Researcher: The target is the HicB-family antitoxin of a type II toxin-antitoxin system from Campylobacter sp., possibly one domain of it. The binder is a 69-residue minibinder.
Target sequence: MKDLAYYMSLPYEIKVKKLSKEEGGGFGAQMPIFEPFALFFGQGESEAEAIEDLWQAFAAHVEDALKHGDFIPEPTKPLSKNYAIAMKTNIMEQIDKEASRLGISRSALIAVGIQDYIKRNSI
Starting binder sequence: MVEEVIERFIEEFEKVVKQIKPGMSPEERRKLIWEKLEEPALKARRKLRKSGGQEEFHRLLISLFREVI

In silico complex, binder last:
């Protein structure tokens, strides 16, 4: 069974940036794979502190997602499998355009979109 | 102090939720939330560093986001 410890062990990509005055200063950290559908992040006075805070926020997100049976995206390699699908070109172009706008991979957008659909229709 | 920061953030969150229209797709709602709430959330989170409450704030964000999705 995939539990909190399982997800905490996965090699998620982390983006760290220095924050502007308008953002409150210091450093912020986030996991791009989650950006389109979850609002969590880390904040700290250093990059290391921001990353540590991010892991706390991520743990809270995973606990909530497991409680509600929500999909949790996993990093692509080696913790994913490649799948081949046939898709109309115009649909894939829309997916690629939106993924680029959001700064995430095609696969991440597809996963987020399907999870969102399932959540909305599981009442 | 922790309670005050959280209460003010909830007020900001509620203002943004009022901007959600019935026809908005899930992606449009997420985009609005990210665009309007990232800065307030970062500021609130930083205020809590001295006071504690980081875990409570992270859980709050998750709960609030779930309500609008």
Structures and outcomes alike are computed, not measured: each effect is read from how well a structure prediction model rates the interface.

Researcher: First mutant: E27I + R49M, both on the binder's second helix. Glu27 sits near the target's Glu98, like charge facing like, and Arg49 hydrogen-bonds to the backbone of the target's Gln43. Is the pair likely to make the binder stickier toward the target?

Modeller: No, it is predicted to be less sticky, so the start remains the best design so far. The mutant has no dependable predicted placement, so there are no new contacts to read. Met49 cannot make the polar side-chain bond that Arg49 made, which may contribute, but the two replacements aren't separated.

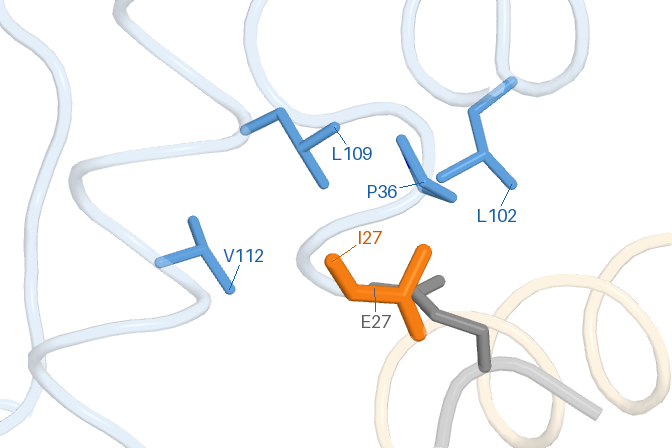
E27I in close-up, with the old side chain gray, the new one orange, and the target's Pro36, Leu102, Leu109 and Val112 blue. These views use one predicted model apiece and draw its polar contacts as dashes; the text counts only contacts that most of the models share.

Researcher: Next, E39D + L42I, also on helix 2. What do the old residues touch, and does the pair favour or disfavour binding?

Modeller: Glu39 lies against the target's Glu22 and Glu23, while Leu42 reaches Leu19, Glu23 and Phe41. The pair is predicted to disfavour binding, and the start stays in place. Again the model settles on no reliable pose. Both replacements are conservative, so perhaps side-chain size and shape matter here, though which one does the harm is unknown.

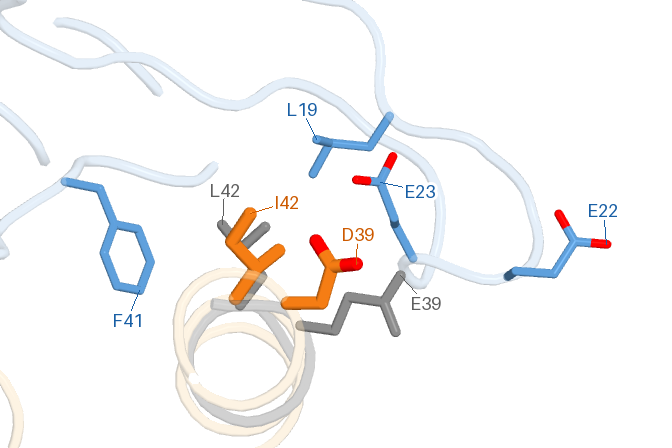
E39D and L42I beside the target's Leu19, Glu22, Glu23 and Phe41.

Researcher: E39Y + R66Q goes back to position 39 and adds one on helix 3. Arg66 forms salt bridges with the target's Asp64 and Asp70 and also bonds to and contacts His68; Glu39 still rests on Glu22 and Glu23. Could this give a tighter hold?

Modeller: No, a much looser hold is predicted, and the start is kept. No trustworthy pose comes out for this mutant either. Gln66 is uncharged, so it cannot form salt bridges with the two aspartates, a likely part of the loss. Tyr39 may share the blame.

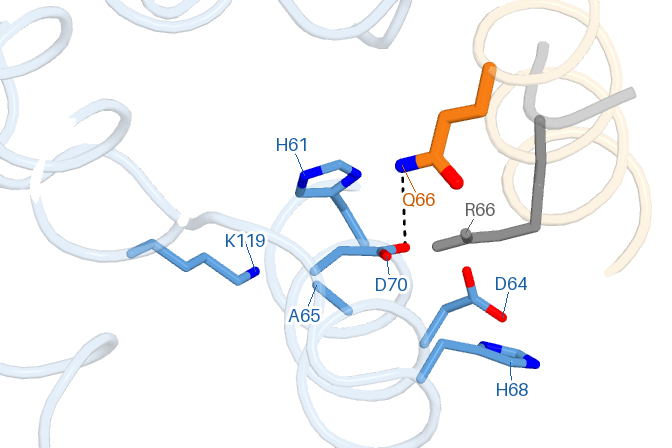
R66Q among the target's His61, Asp64, Ala65, His68, Asp70 and Lys119.

Researcher: Now a single replacement, H58D, on helix 3. His58 hydrogen-bonds to the target's Asp53 and touches Ala57. Is the mutant worse at binding than the best design so far?

Modeller: Yes, it is predicted to be worse, so the start still stands. The new side chain has no confident position against the target, and the contacts therefore can't say why.

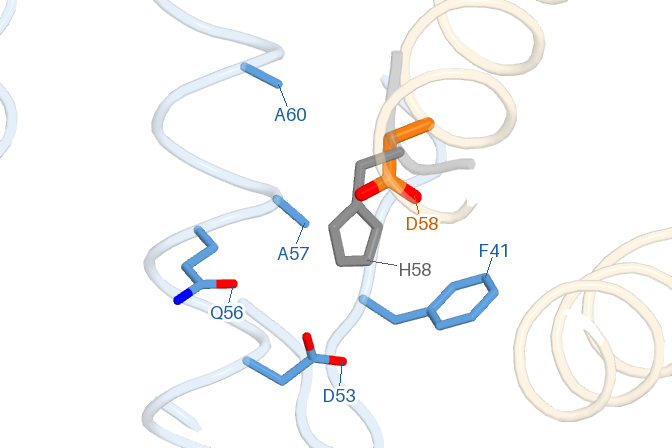
H58D near the target's Phe41, Asp53, Gln56, Ala57 and Ala60.

Researcher: Two more on helix 2: W34R + R45K. What do they do to affinity for the target?

Modeller: Trp34 bonds to the backbone of the target's Glu35 and covers Glu35, Ala38 and Leu39. Arg45 touches Phe41 and Gln43 and pairs with Asp53. Together the replacements are predicted to raise affinity, and this mutant becomes the best design so far. Arg34 keeps the backbone bond and the Glu35 contact but gives up Ala38 and Leu39. Lys45 keeps the Asp53 salt bridge and gains a bond to the backbone of Phe41. A positive charge beside Glu35 may help, but the pair can't be split.

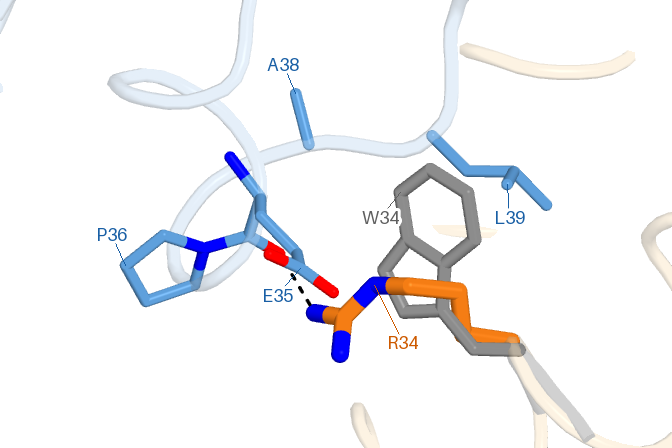
W34R next to the target's Glu35, Pro36, Ala38 and Leu39.

Researcher: H58D again, this time on the design carrying Arg34 and Lys45. There His58 bonds to the target's Asp53 and touches Gln56 and Ala57. Is it an upgrade?

Modeller: Yes, a predicted upgrade, and it is carried forward. Asp58 keeps Ala57, loses Gln56, and sits near Asp53 with the same charge. Those contacts don't explain a gain. The same replacement looks harmful on the starting design, so its effect depends on the surrounding sequence.

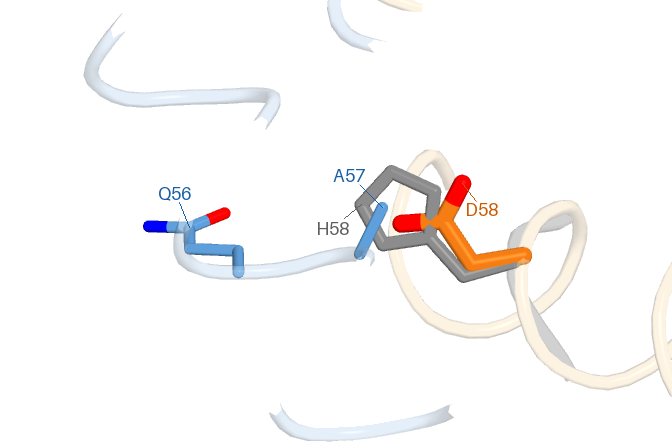
H58D by the target's Gln56 and Ala57, with the old binder laid onto the new pose.

Researcher: I69G is at the very end of the chain, in a loop, where Ile69 has no lasting contact with the target. Is the binder likely to get stickier?

Modeller: No, stickiness is predicted to be unchanged, and the best design so far stays. Gly69 doesn't settle against the target either, which fits a position outside the interface.

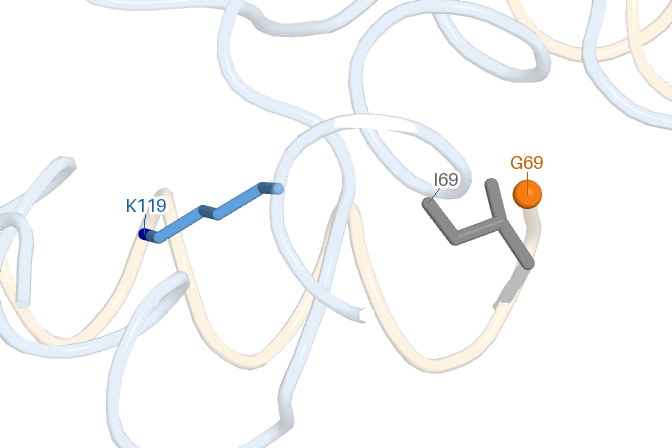
I69G, with the target's Lys119 the only target residue drawn.

Researcher: E39D + R49Y revisits two helix 2 positions. Glu39 now touches only the target's Glu23. Arg49 bonds to the backbone of Gln43, touches Gly44 and pairs with Asp53. Does the mutant favour binding?

Modeller: It strongly disfavours binding, by prediction, and is dropped. The binder takes up a different pose, in which Tyr49 meets the target's Gly103 and Asp39 holds nothing steadily. Tyrosine has no positive charge to offer Asp53, a probable factor, though Asp39 is not cleared.

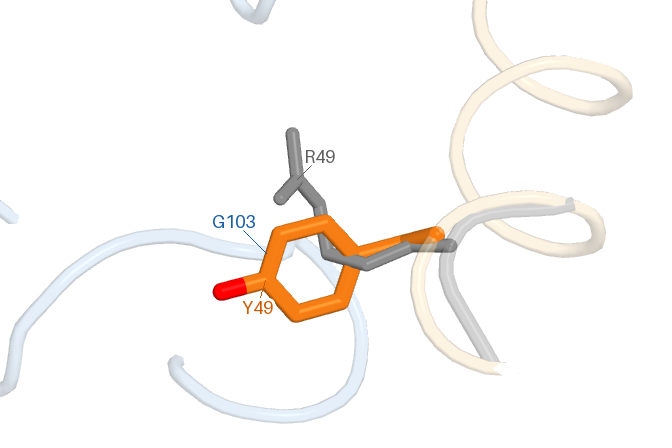
R49Y near the target's Gly103, with the old binder laid onto the new pose.

Researcher: F65V trims a helix 3 aromatic that lies on the target's Ala38 and Leu39. Could it tighten the hold?

Modeller: Yes, a tighter hold is predicted, and Val65 joins the best design so far. Val65 itself has no steady target contact; instead Arg34 now reaches Leu39 and Leu42 reaches Gln43. Perhaps the smaller side chain lets its neighbours settle better, but the contacts alone don't prove it.

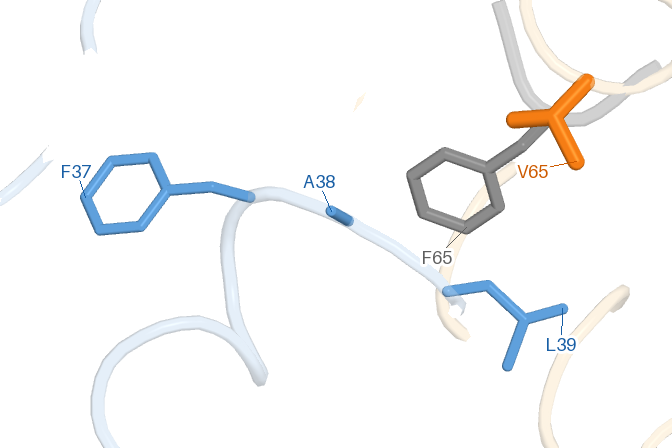
F65V near the target's Phe37, Ala38 and Leu39.

Researcher: Next is R34M + R46H on helix 2. Arg34 bonds to the backbone of the target's Glu35 and Ala38 and touches Glu35 and Leu39. Arg46 bonds to the backbone of Gly24, pairs with Glu45, and touches Gly24, Gly25 and Gln43. Is the mutant worse than the best design so far?

Modeller: Yes, predicted worse, and set aside. Met34 touches Ala38 and Leu39 but makes no backbone bonds. His46 keeps Gly24 and loses the Glu45 salt bridge. The binder's Lys43 also drops its bond to the backbone of Glu22. Lost polar contacts are the likely theme, without showing which replacement matters more.

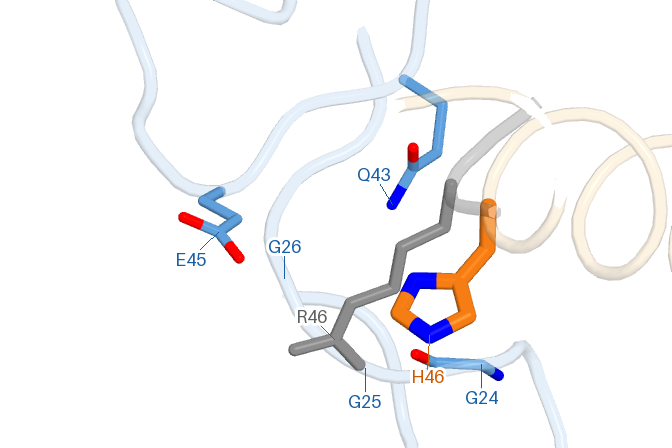
R46H around the target's Gly24, Gly25, Gly26, Gln43 and Glu45.

Researcher: Then R46K alone, with Arg46 holding those same contacts to Gly24, Gly25, Gln43 and Glu45. What does it do to affinity?

Modeller: It is predicted to leave affinity about where it was, so Arg46 stays. Lys46 still bonds to the backbone of Gly24 and touches Gln43, but the Glu45 salt bridge is gone. That bridge seems to add little in this design.

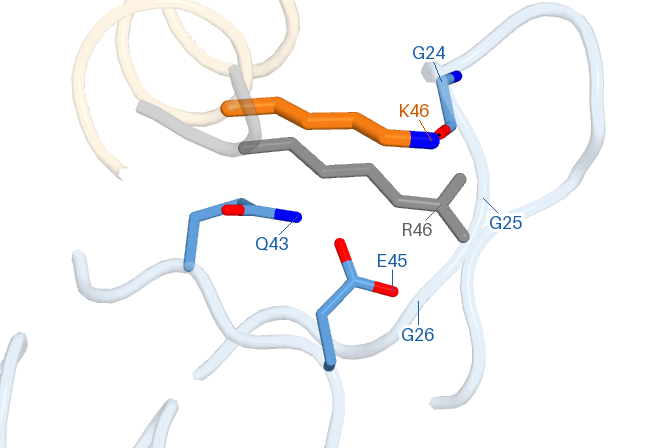
R46K around the target's Gly24, Gly25, Gly26, Gln43 and Glu45.

Researcher: R46A goes further, removing the charge and most of the side chain that reaches Gly24, Gly25, Gln43 and Glu45. Is it an upgrade?

Modeller: No, more of a sidegrade by prediction, and the best design so far is unchanged. Ala46 still touches Gly24 and Gln43. Lys43 loses its bond to the backbone of Glu22, while Glu39 gains contact with Glu22 and Leu42 with Glu23. Those small gains may offset the losses.

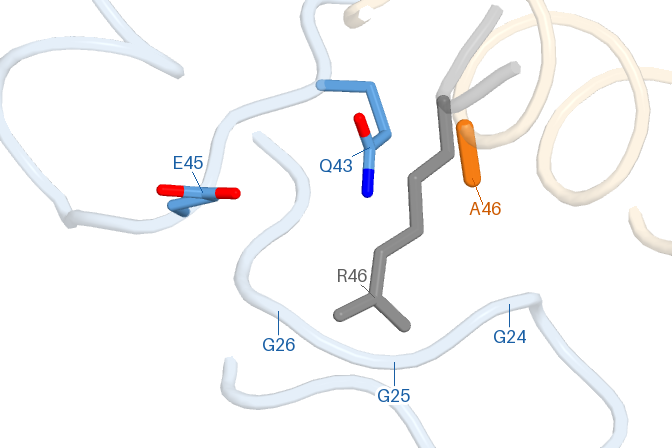
R46A around the target's Gly24, Gly25, Gly26, Gln43 and Glu45.

Researcher: R30H is nearer the start of helix 2. Arg30 bonds to the backbone of the target's Pro36 and Phe37 and lies on Phe37. Is histidine likely to be stickier?

Modeller: No, about equally sticky, the prediction says, and Arg30 is retained. His30 bonds instead to the backbone of Glu35 and Ala38 and touches Pro36, Phe37 and Ala38. One set of polar and nonpolar contacts replaces another, which probably explains the even result.

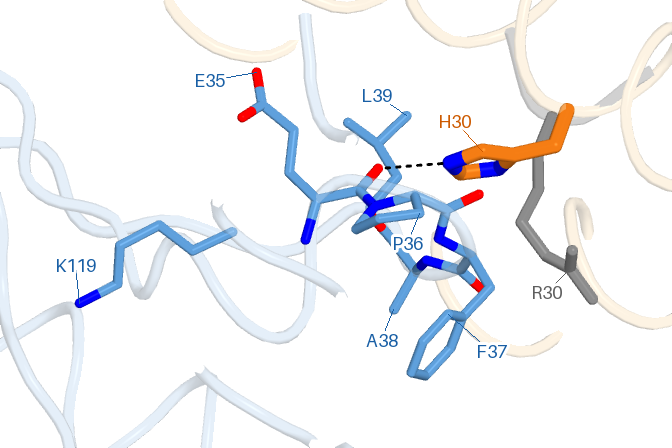
R30H near the target's Glu35, Pro36, Phe37, Ala38, Leu39 and Lys119.

Researcher: K43R + K47E, still on helix 2. Does this favour or disfavour binding?

Modeller: Lys43 bonds to the backbone of the target's Glu22 and touches Glu23 and Gly24; Lys47 has no stable contact. The pair is predicted to do neither, and isn't adopted. Arg43 keeps the backbone bond and Glu47 touches nothing steadily. The binder's Arg49 loses a salt bridge with the target's Glu49, while Leu42 gains Glu23. With the main bond at 43 intact, little change is unsurprising.

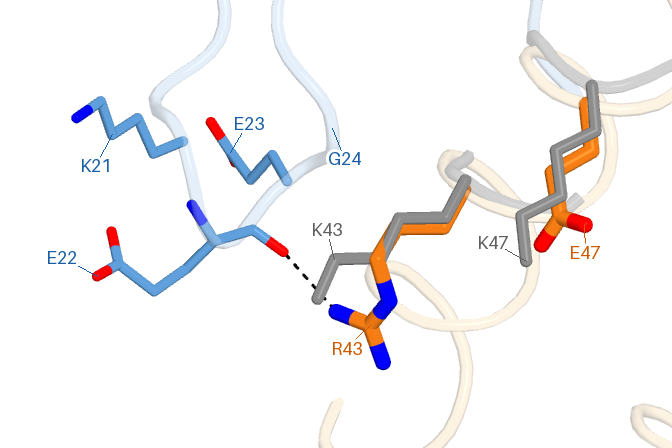
K43R and K47E near the target's Lys21, Glu22, Glu23 and Gly24.

Researcher: R66K keeps the positive charge on helix 3. Arg66 pairs with the target's Asp64 and Asp70 and both bonds to and touches His68. Could lysine hold tighter?

Modeller: No, a looser hold is predicted, and Arg66 stays. Lys66 keeps both salt bridges but loses His68. Since this is a single replacement, the missing His68 contacts are the likeliest reason: charge alone doesn't seem to be enough here.

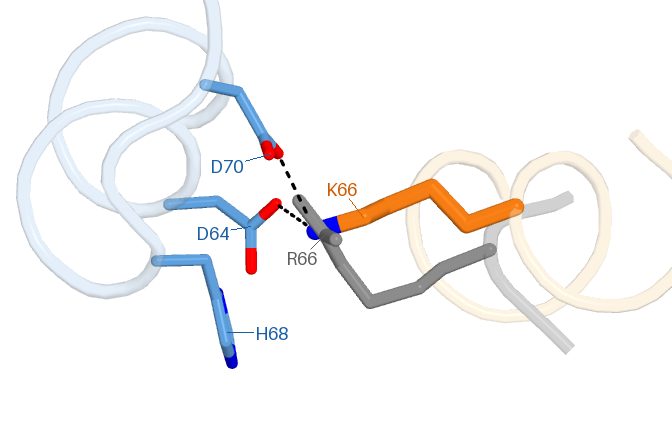
R66K with the target's Asp64, His68 and Asp70.

Researcher: K43R by itself, then. Lys43 has the same bond to the backbone of Glu22 and the same contacts with Glu23 and Gly24. Is the mutant worse?

Modeller: No, it is predicted to be equivalent, and Lys43 is kept. Arg43 retains the Glu22 backbone bond and Gly24, and Leu42 swaps Gln43 for Glu23. The like charge and preserved bond plausibly account for the tie.

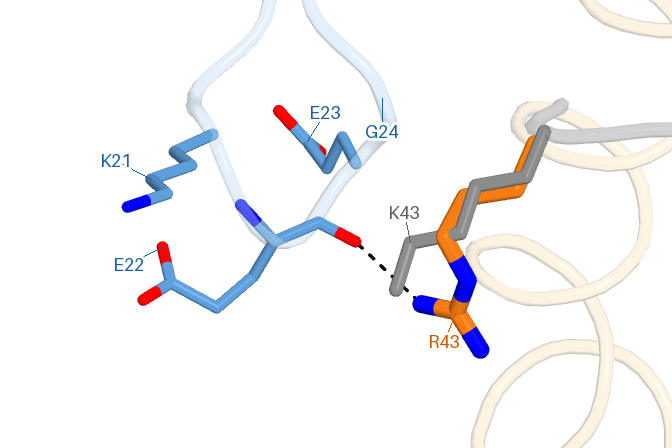
K43R near the target's Lys21, Glu22, Glu23 and Gly24.

Researcher: E38M + E55R removes two negative charges, one on helix 2 and one on helix 3. Glu38 makes only a marginal contact with the target's Gln30, and Glu55 has no steady one. What happens to affinity?

Modeller: It is predicted to rise, and the mutant becomes the best design so far. Met38 lies on the target's Phe41, and Arg55 pairs with Asp53 and touches Gln56. The binder's Phe57 also reaches Phe41, and Val65 reaches Leu39. A nonpolar side chain by Phe41 and a positive one by Asp53 both make chemical sense, but their shares aren't known.

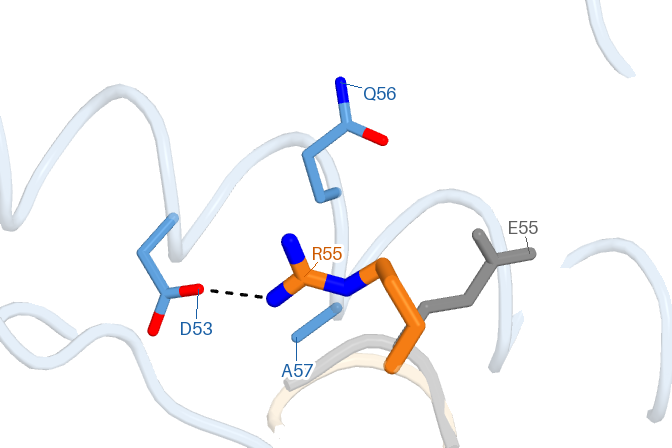
E55R with the target's Asp53, Gln56 and Ala57.

Researcher: K43R once more, now alongside Met38 and Arg55. Lys43 still bonds to the backbone of Glu22 and touches Glu23 and Gly24. Is it an upgrade?

Modeller: No, a steep predicted downgrade, and Lys43 remains. The model no longer finds a dependable pose. The same replacement is neutral in the previous background, and the contacts don't explain the difference.

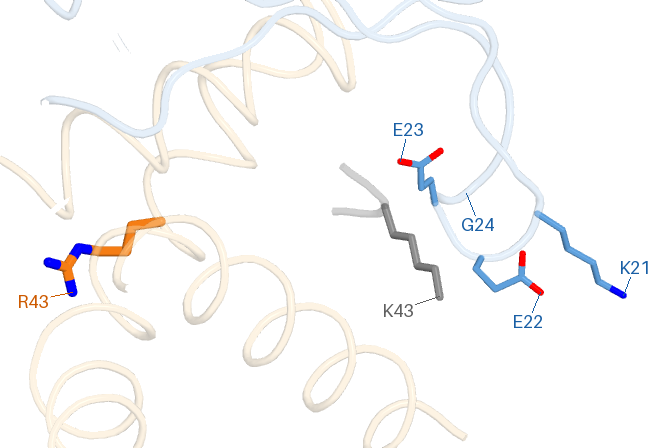
K43R near the target's Lys21, Glu22, Glu23 and Gly24, with the mutant laid onto the earlier design's pose.

Researcher: L32F, on helix 2, enlarges a leucine that has no steady contact with the target. Is the binder likely to become stickier?

Modeller: No, stickiness is predicted to stay about the same, so Leu32 is kept. Phe32 finds no steady target contact either, consistent with a position off the interface.

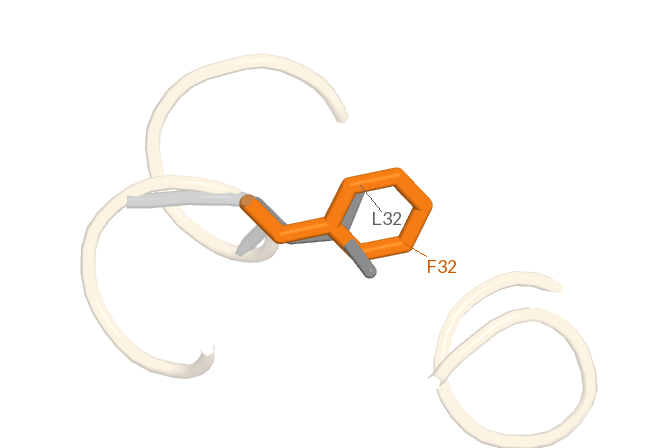
L32F, with the old binder laid onto the new pose and no target residue close enough to draw.

Researcher: Which design ends up best?

Modeller: The one carrying W34R + R45K + H58D + F65V + E38M + E55R, predicted to be far better than the start.
Final binder sequence: MVEEVIERFIEEFEKVVKQIKPGMSPEERRKLIREKLMEPALKAKRKLRKSGGQREFDRLLISLVREVI

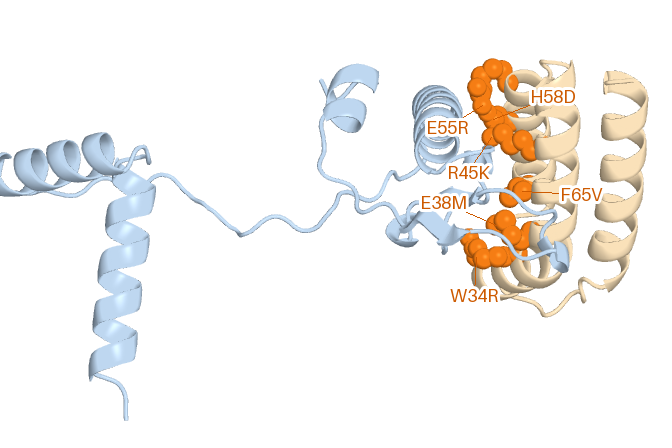
The whole final complex, target pale blue and binder pale orange, with the side chains that differ from the start as orange spheres.

Researcher: So what does this target want from a binder?

Modeller: The predictions favor two helices with nonpolar side chains around the target's Phe41 and Leu39, and positive ones facing its acidic residues. Leu42, Ala41, Leu61 and, in the final design, Met38 serve Phe41. Lys45 and Arg55 pair with Asp53, and Arg34 bonds to the backbone near Glu35.

Arg66 has the clearest case: lysine alone is predicted to weaken binding, and glutamine does worse in a pair. Keep Arg49 too, since methionine and tyrosine both come with losses, though always beside another replacement. Glu39 and Leu42 deserve the same caution, with the same doubt. At 65, valine is predicted to beat phenylalanine.

Position 46 is forgiving, tolerating lysine or alanine, and 30 accepts histidine. Positions 32 and 69 seem to matter little. Avoid assuming that a replacement carries over between backgrounds: H58D goes from harmful to helpful, and K43R from neutral to very damaging, so retest such changes whenever the rest of the design moves.